**Binder design notes: a nuclear pore complex subunit from Bacteroidota**

The target is a nuclear pore complex subunit from Bacteroidota, possibly a single domain of it. The site is a helical surface that poses a mixed problem. Greasy side chains lie in patches, but basic and acidic residues sit close around them, so a binder has to bury hydrophobic surface and also place charges of the right sign. The binder is a 66-residue minibinder with three helices. Every structure here was predicted and every verdict on binding was computed from such predictions; nothing was measured.

Target sequence: MAEVIKIIGTEEVPTILLDAEDGIFEIVGRSFPENVERLYMPILEWLKEYITQPNPYTEFKFQLEYFNSSSARKIIEILFLLEKLDGTENEVKVIWCYGKDDEMIMAKGKEFMNLVKIPFELRAVD

Starting binder: SSEEEEEEALIEAAVRILRREFGSMDFLDLLSELREVVGENPNNQEIIREAIKRWLALEDEEEEEQ

The two are predicted to dock like this:
């Protein structure tokens, strides 16, 4: 059973909430940490454990205003782990939120959507 | 088949570009470059996807070295 992850964001680190019991999977804010591995390695390890006993439905939300290339690589690693979860008895969906006027974040979401084979929704937010 | 050999060669070329260029340009620009290199292959998205998976696996092996 994966323990709850609750990271409170800063200007450089996103807020990250991973709570299997409550069904909350969110990465929100800006991501350009000084040490990308220190931030994301626990997240990836959490997900590797989670996918061995997943909820029947997993909705994973990203709402990022900005992220650098090292964070983009970690996001892709997260997405490929989530892809392993999708199956006949377990469902997964990615929600990619972008500011209504933020064409760059929307375009990045489209690129990630094209890379994975799981349900992936681009969602405009105000 | 020769179609499978062409796809493998494109995957390997894309992996080499990922290894060489990651960190020196924005990742979305890198993806655009991969699309240009892979070209009009009808499986181009799958080729890029496989290249990324291989690239990530190679990076994991290098990070495990002490």
């Amino acid at each position: 059973m994966a323990e709850v992850i609750k990271i409170i964001g800063t200007e450089e680190v996103p807020t990250i909430l991973l709570d299997a019991e409550d069904g909350i999977f969110e990465i929100v804010g800006r991501s350009f940490p000084e040490n990308v591995e220190r931030l994301y390695m626990p997240i990836l390890e959490w997900l590797k454990e989670y996918i061995t006993q997943p909820n029947p439905y997993t909705e994973f939300k990203f709402q990022l205003e900005y992220f650098n290339s090292s964070s983009a690589r970690k996001i892709i690693e997260i997405l490929f782990l989530l892809e392993k979860l999708d199956g006949t008895e377990n469902e997964v969906k990615v929600i990619w939120c972008y500011g209504k006027d933020d064409e760059m974040i929307m375009a990045k979401g489209k690129e990630f959507m094209n890379l994975v084979k799981i349900p992936f929704e681009l969602r405009a937010v105000d | 088949s020769s179609e499978e050999e062409e796809e493998e060669a494109l995957i390997e070329a894309a992996v080499r570009i990922l290894r060489r260029e990651f960190g020196s340009m924005d990742f979305l620009d890198l993806l655009s470059e991969l699309r240009e290199v892979v070209g009009e292959n009808p499986n181009n998205q799958e080729i890029i996807r496989e290249a990324i998976k291989r690239w990530l696996a190679l990076e994991d092996e290098e990070e495990e070295e002490q």

In the starting model, binder helix 1 met the target through F22, near S69 and R73. Helix 2 offered F27, L28, L31 and R35. Helix 3 ran a longer contact strip from Q45 to E63. Each trial below is compared with the running best design, called the template.

Trial 1 combined R49P and L56K, both in binder helix 3. R49 formed a salt bridge with target E83, hydrogen-bonded through its side chain to the backbone of L115, and lay along K117 despite the like charge. L56 covered R73, E77 and F80. Binding to the target was examined for the R49P, L56K variant, and the predicted result was a loss relative to the template, which stayed unchanged. P49 rested on F80 and L115, while K56 kept only E77. The likely reason is that proline cannot replace arginine's charge, though the pair was not separated.

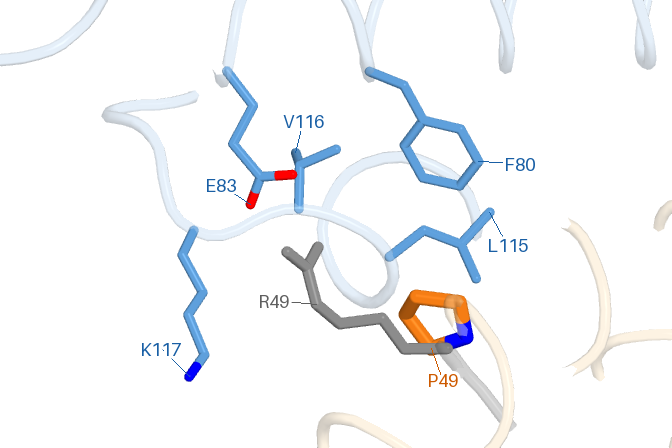
Close-up of R49P, with the old side chain in gray, the new one in orange and target residues F80, E83, L115, V116 and K117 in blue. Dashes in these pictures mark polar contacts in a single prediction; a bond that most other predictions lack is treated as absent in the text.

Trial 2 brought in L31Y and R35Q on binder helix 2. L31 lay against target E111, and R35 formed a salt bridge with that same glutamate. L31Y with R35Q in the binder: likely a poorer binder than the template, by prediction, so neither swap was kept. Y31 still leaned on E111, but Q35 made no lasting contact. Glutamine is neutral, so the lost charge pairing probably hurt.

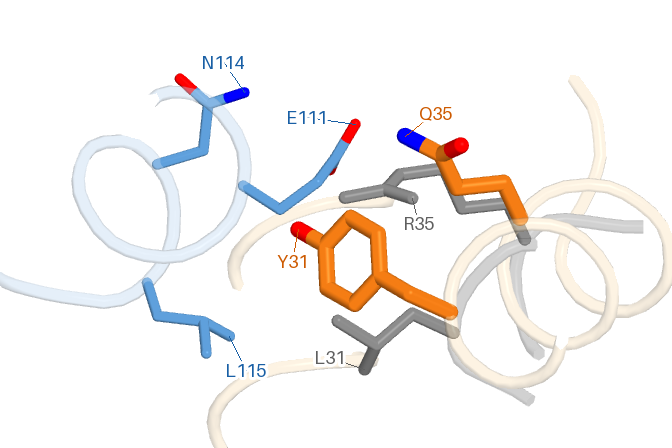
Close-up of L31Y and R35Q beside target residues E111, N114 and L115.

Trial 3 paired D26Y, in the loop before helix 2, with R35E. D26 sat only loosely near target S69 and K108; R35 again held E111. The D26Y, R35E substitution was predicted to reduce affinity for the target, and the template stood. Y26 settled on nothing, and E35 now faced E111 with the same negative charge. That repulsion is a plausible cause, although D26Y may have contributed.

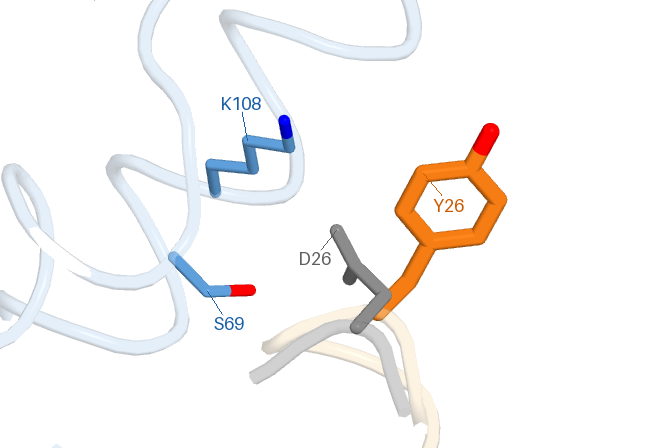
Close-up of D26Y near target residues S69 and K108.

Trial 4 made two conservative hydrophobic swaps, L31M and I52V. L31 touched target E111, and I52 on helix 3 touched F80 and L115. One would expect the L31M, I52V variant, compared with the template, to bind the target more tightly, and it became the new template. Both new side chains kept the old contacts. F27 shifted, gaining K108 and E111 while giving up A72, I76 and its backbone hydrogen bond to S69. The contacts do not clearly explain the gain, nor show which swap mattered.

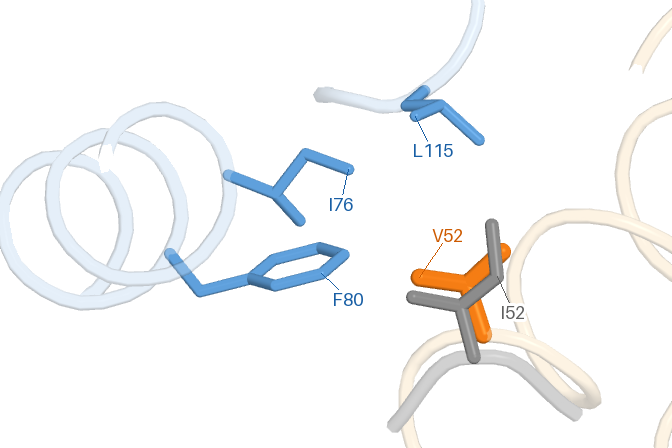
Close-up of I52V against target residues I76, F80 and L115.

Trial 5 tested E46P and L56F on helix 3. E46 formed a salt bridge with target K117, and L56 covered R73, E77 and F80. If E46P with L56F were tested, it should come out behind the template, according to the prediction, and it was set aside. F56 kept all of its predecessor's contacts and added I76, but P46 touched nothing. Losing the negative charge opposite K117 may explain the result, with the share of L56F left open.

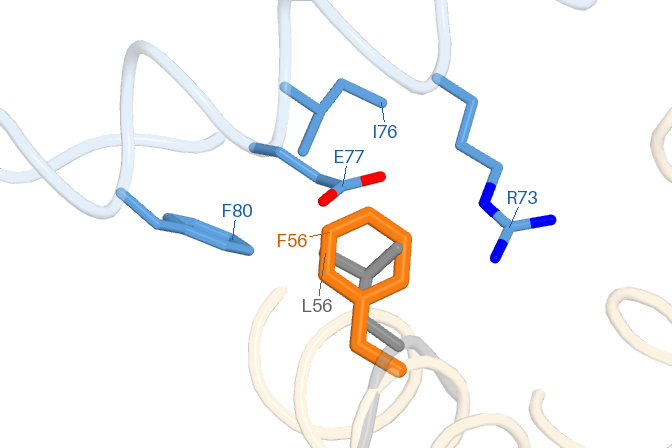
Close-up of L56F with target residues R73, I76, E77 and F80.

Trial 6 joined G23S, at the end of helix 1, to L28W on helix 2. G23 came only loosely near target S69; L28 nestled among M104, A107 and K108. What G23S and L28W produced together, where the target is concerned, was much weaker predicted binding, and the template held. W28 left M104 and A107 for F67, E111 and F112, still touching K108, and S23 made no lasting contact. Tryptophan's bulk may not suit the space leucine filled.

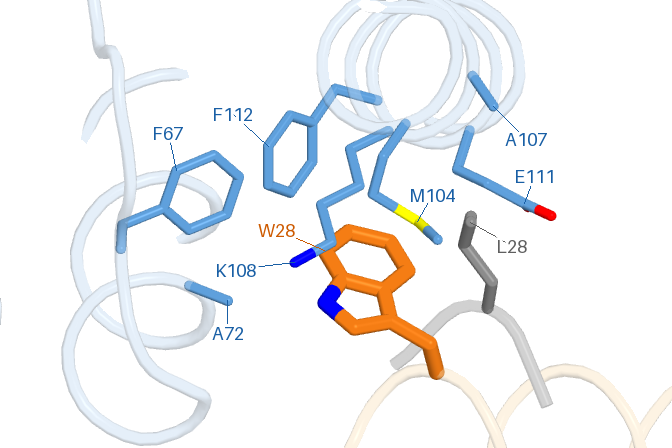
Close-up of L28W with target residues F67, A72, M104, A107, K108, E111 and F112.

Trial 7 put F22K together with Q45T. In the template F22 covered target S69, A72 and R73, and Q45 hydrogen-bonded through its side chain to the backbone of N114. Binding to the target was examined for the F22K, Q45T variant, and the predicted result was a loss relative to the template, which was retained. K22 let go of the target altogether, and T45 only grazed N114. A lysine beside R73 would be repelled, which probably accounts for part of the loss.

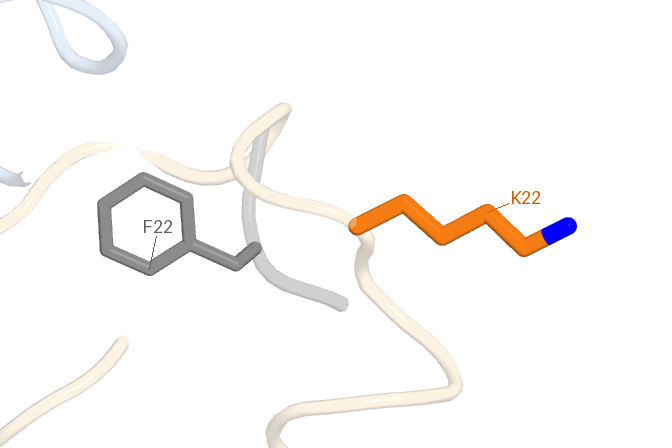
Close-up of F22K, with the old binder laid onto the new pose and no target residue close enough to be drawn.

Trial 8 set M31R alongside E46Y. M31 lay against target E111, and E46 held K117 by a salt bridge. M31R with E46Y in the binder: likely a far poorer binder than the template, by prediction, and it went no further. R31 did gain a salt bridge with E111, whereas Y46 lost the one with K117. The lost charge pair may matter, but the contacts do not account for so large a drop.

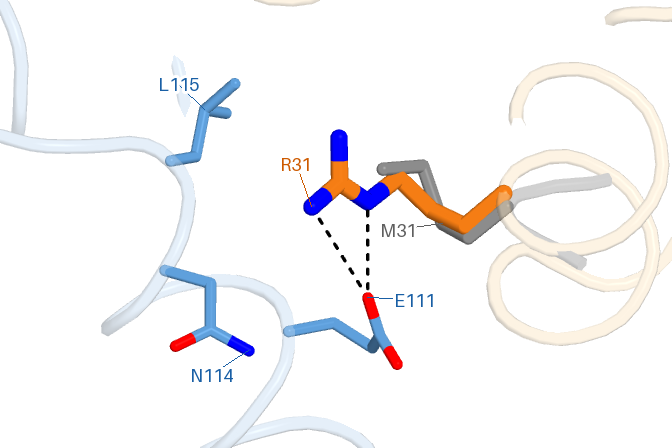
Close-up of M31R with target residues E111, N114 and L115.

Trial 9 tried L28D and R35F on helix 2. L28 sat among target M104, A107 and K108, and R35 paired with E111. The L28D, R35F substitution was predicted to reduce affinity for the target sharply, so the template remained. D28 formed a salt bridge with K108 but abandoned M104 and A107 and came near E111, a like charge. F35 found no partner. Trading a greasy contact for a charged one probably cost more than the new bridge returned.

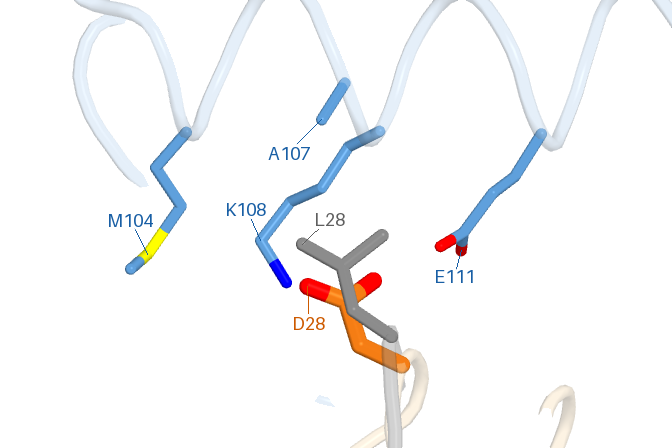
Close-up of L28D with target residues M104, A107, K108 and E111.

Trial 10 changed Q45M and R49K on helix 3. Q45 hydrogen-bonded to the backbone of target N114; R49 bridged to E83 and hydrogen-bonded to the backbone of L115. One would expect the Q45M, R49K variant, compared with the template, to bind the target much more weakly, and it was dropped. M45 still leaned on N114, and K49 kept the E83 bridge while resting on F80 and L115. Both side-chain hydrogen bonds to the target backbone were gone, a likely part of the cost.

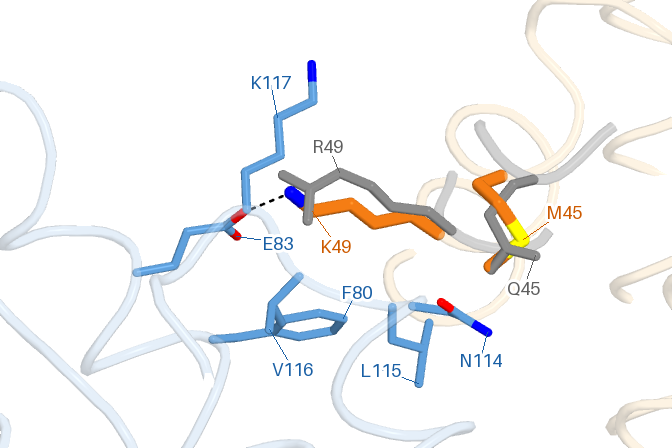
Close-up of R49K and Q45M with target residues F80, E83, N114, L115, V116 and K117.

Trial 11 combined F22L with K53G. F22 covered target S69, A72 and R73, and K53 on helix 3 lay along F80. If F22L with K53G were tested, it should come out level with the template, by prediction, and the template was kept. L22 stayed on R73 and reached I76, while G53 hardly met F80. Leucine is still hydrophobic, which may be why the helix 1 contact survived.

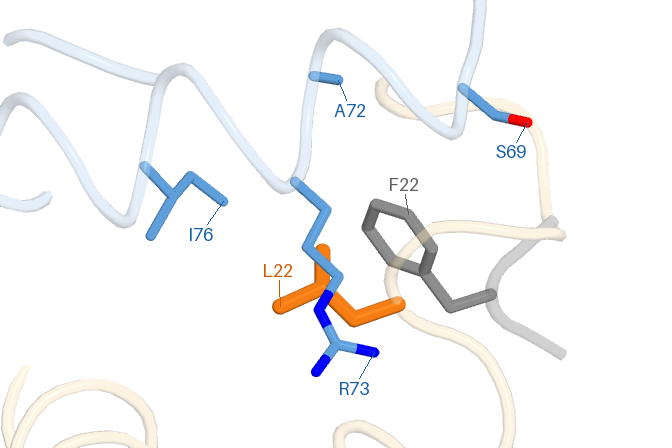
Close-up of F22L with target residues S69, A72, R73 and I76.

Trial 12 introduced two asparagines, G23N and R49N. G23 hovered near target S69, and R49 held E83 and the backbone of L115. What G23N and R49N produced together, where the target is concerned, was essentially unaltered predicted binding, and the template carried on. N49 hydrogen-bonded to the backbone of N114 and touched L115; N23 stayed loosely placed near S69 and S70. K53 took over the salt bridge with E83, perhaps offsetting the lost arginine.

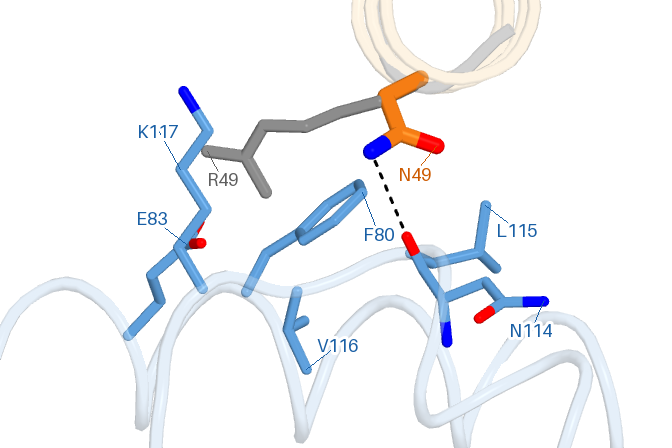
Close-up of R49N with target residues F80, E83, N114, L115, V116 and K117.

Trial 13 exchanged aromatics, F27W and W55Y. F27 lay against target K108, E111 and F112, and W55 on helix 3 lay against R73. Binding to the target was examined for the F27W, W55Y variant, and the predicted result was parity with the template, which stayed in place. W27 spread onto A72, I76 and L115 and hydrogen-bonded to the backbone of K108. Y55 kept R73 and added a hydrogen bond to it. These added contacts brought no predicted gain, and the contacts do not say why.

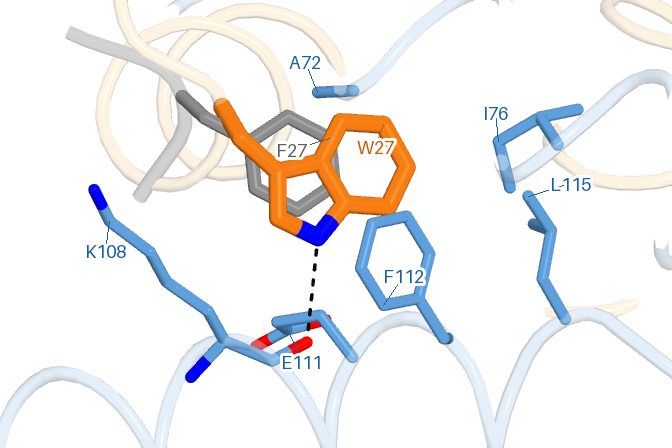
Close-up of F27W with target residues A72, I76, K108, E111, F112 and L115.

Trial 14 placed G23E beside W55Y. G23 had only a loose approach to target S69, and W55 rested on R73. G23E with W55Y in the binder: likely a better binder than the template, by prediction, and it became the new template. E23 formed a salt bridge with R73 and touched S70, Y55 stayed on R73, and D26 gained a salt bridge with K108. A negative charge beside R73 is a reasonable explanation, but the swaps were not tested apart.

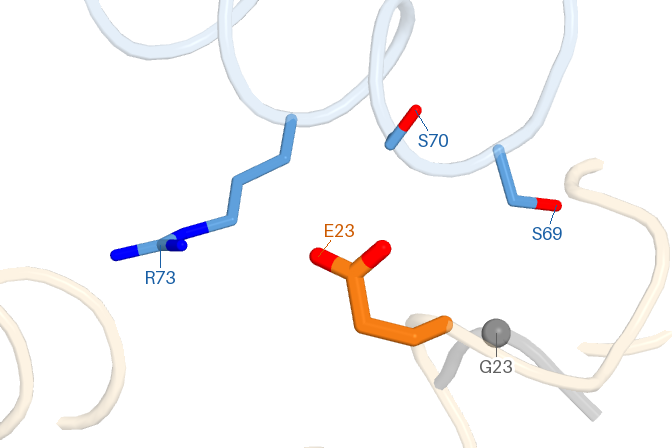
Close-up of G23E with target residues S69, S70 and R73.

Trial 15 made D26E and E64A. D26 now held target K108 by a salt bridge, while E64, near the end of helix 3, touched nothing. The D26E, E64A substitution was predicted to be neutral with respect to affinity for the target, and the template was left as it was. E26 kept the bridge to K108, and A64 stayed clear of the target. Glutamate carries the same charge as aspartate, consistent with the small effect.

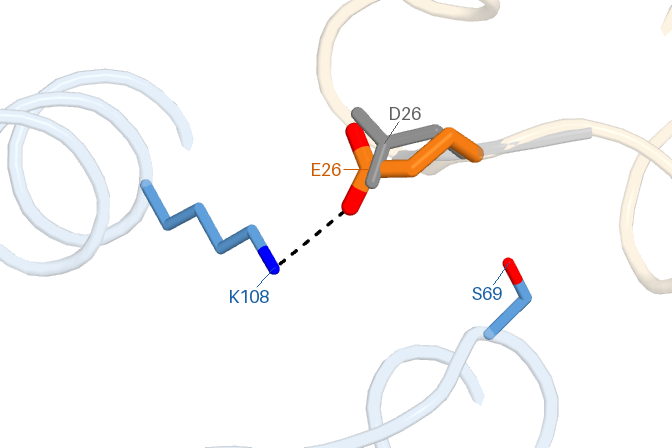
Close-up of D26E with target residues S69 and K108.

Trial 16 swapped F22H and L28I. F22 now covered target A72, R73 and I76, and L28 sat on M104, A107 and K108. One would expect the F22H, L28I variant, compared with the template, to bind the target more weakly, and it was not adopted. H22 only skimmed S69 and R73, and I28 moved to F67, A72, K108, E111 and F112. The salt bridges from E23 to R73 and D26 to K108 also disappeared, which probably contributed.

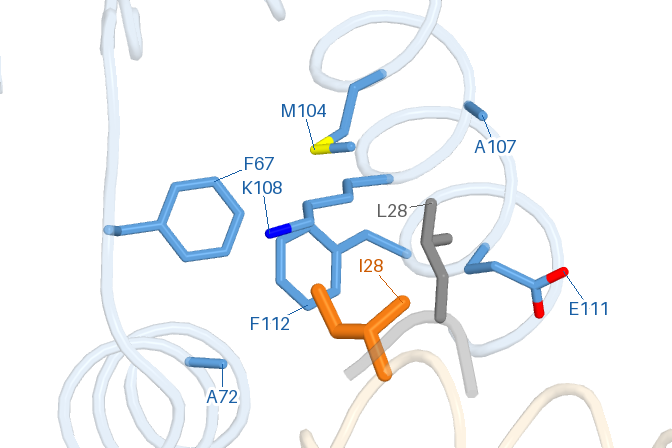
Close-up of L28I with target residues F67, A72, M104, A107, K108, E111 and F112.

Trial 17 altered neighbors on helix 1, F22E and E23L. F22 covered target A72, R73 and I76; E23 touched S70 and bridged to R73. If F22E with E23L were tested, it should come out behind the template, by prediction, and the template was unchanged. E22 made only slight contact with R73, and L23 lay against R73 without a bridge. The swap moved the acid but did not restore the pairing, and the greasy contact with A72 and I76 was lost.

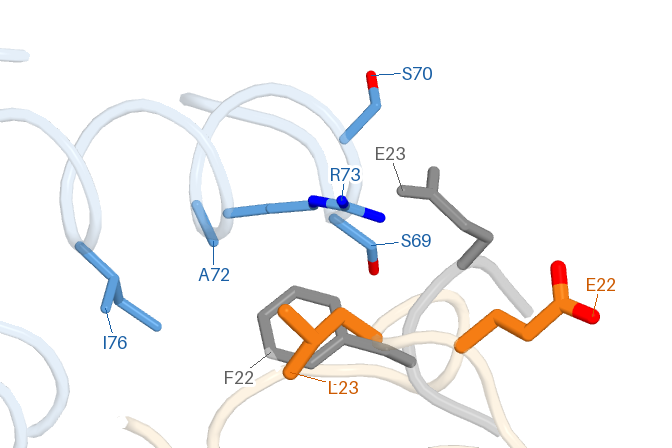
Close-up of F22E and E23L with target residues S69, S70, A72, R73 and I76.

The overall best was therefore the design from trial 14, carrying G23E, L31M, I52V and W55Y. It was predicted to bind far better than the start.

Final binder: SSEEEEEEALIEAAVRILRREFESMDFLDLMSELREVVGENPNNQEIIREAVKRYLALEDEEEEEQ

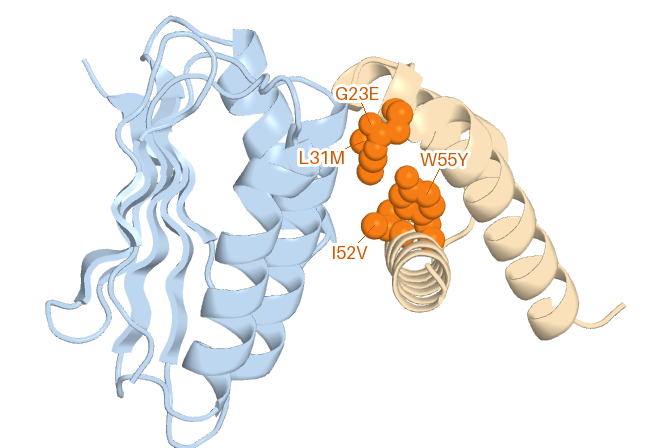
The whole final complex, with the target in pale blue, the binder in pale orange and the side chains that differ from the start as orange spheres.

Taken together, the predictions favor a binder that matches both halves of this surface. At position 22, they favor a hydrophobic side chain near target A72, R73 and I76: leucine held level, while lysine, histidine and glutamate all appeared in weaker variants. Position 23 suits glutamate facing R73, and position 26 accepts either acid opposite K108. At 27, phenylalanine and tryptophan came out alike. Position 28 favors leucine against M104 and A107, since tryptophan, aspartate and isoleucine all came with losses. Methionine at 31 and valine at 52 arrived together in a better design. Arginine at 35 looks valuable opposite E111, as glutamine, glutamate and phenylalanine each accompanied a loss. On helix 3, the predictions favor glutamine at 45 near N114, glutamate at 46 opposite K117 and leucine at 56 over R73, E77 and F80. Position 49 is less clear: arginine served well and asparagine held level, but proline and lysine came with losses. Tyrosine at 55 is compatible with R73. What to avoid is a like charge facing E111 or R73, and a polar or charged residue where the binder should cover grease. Because every trial changed two positions at once, these preferences remain provisional, position by position.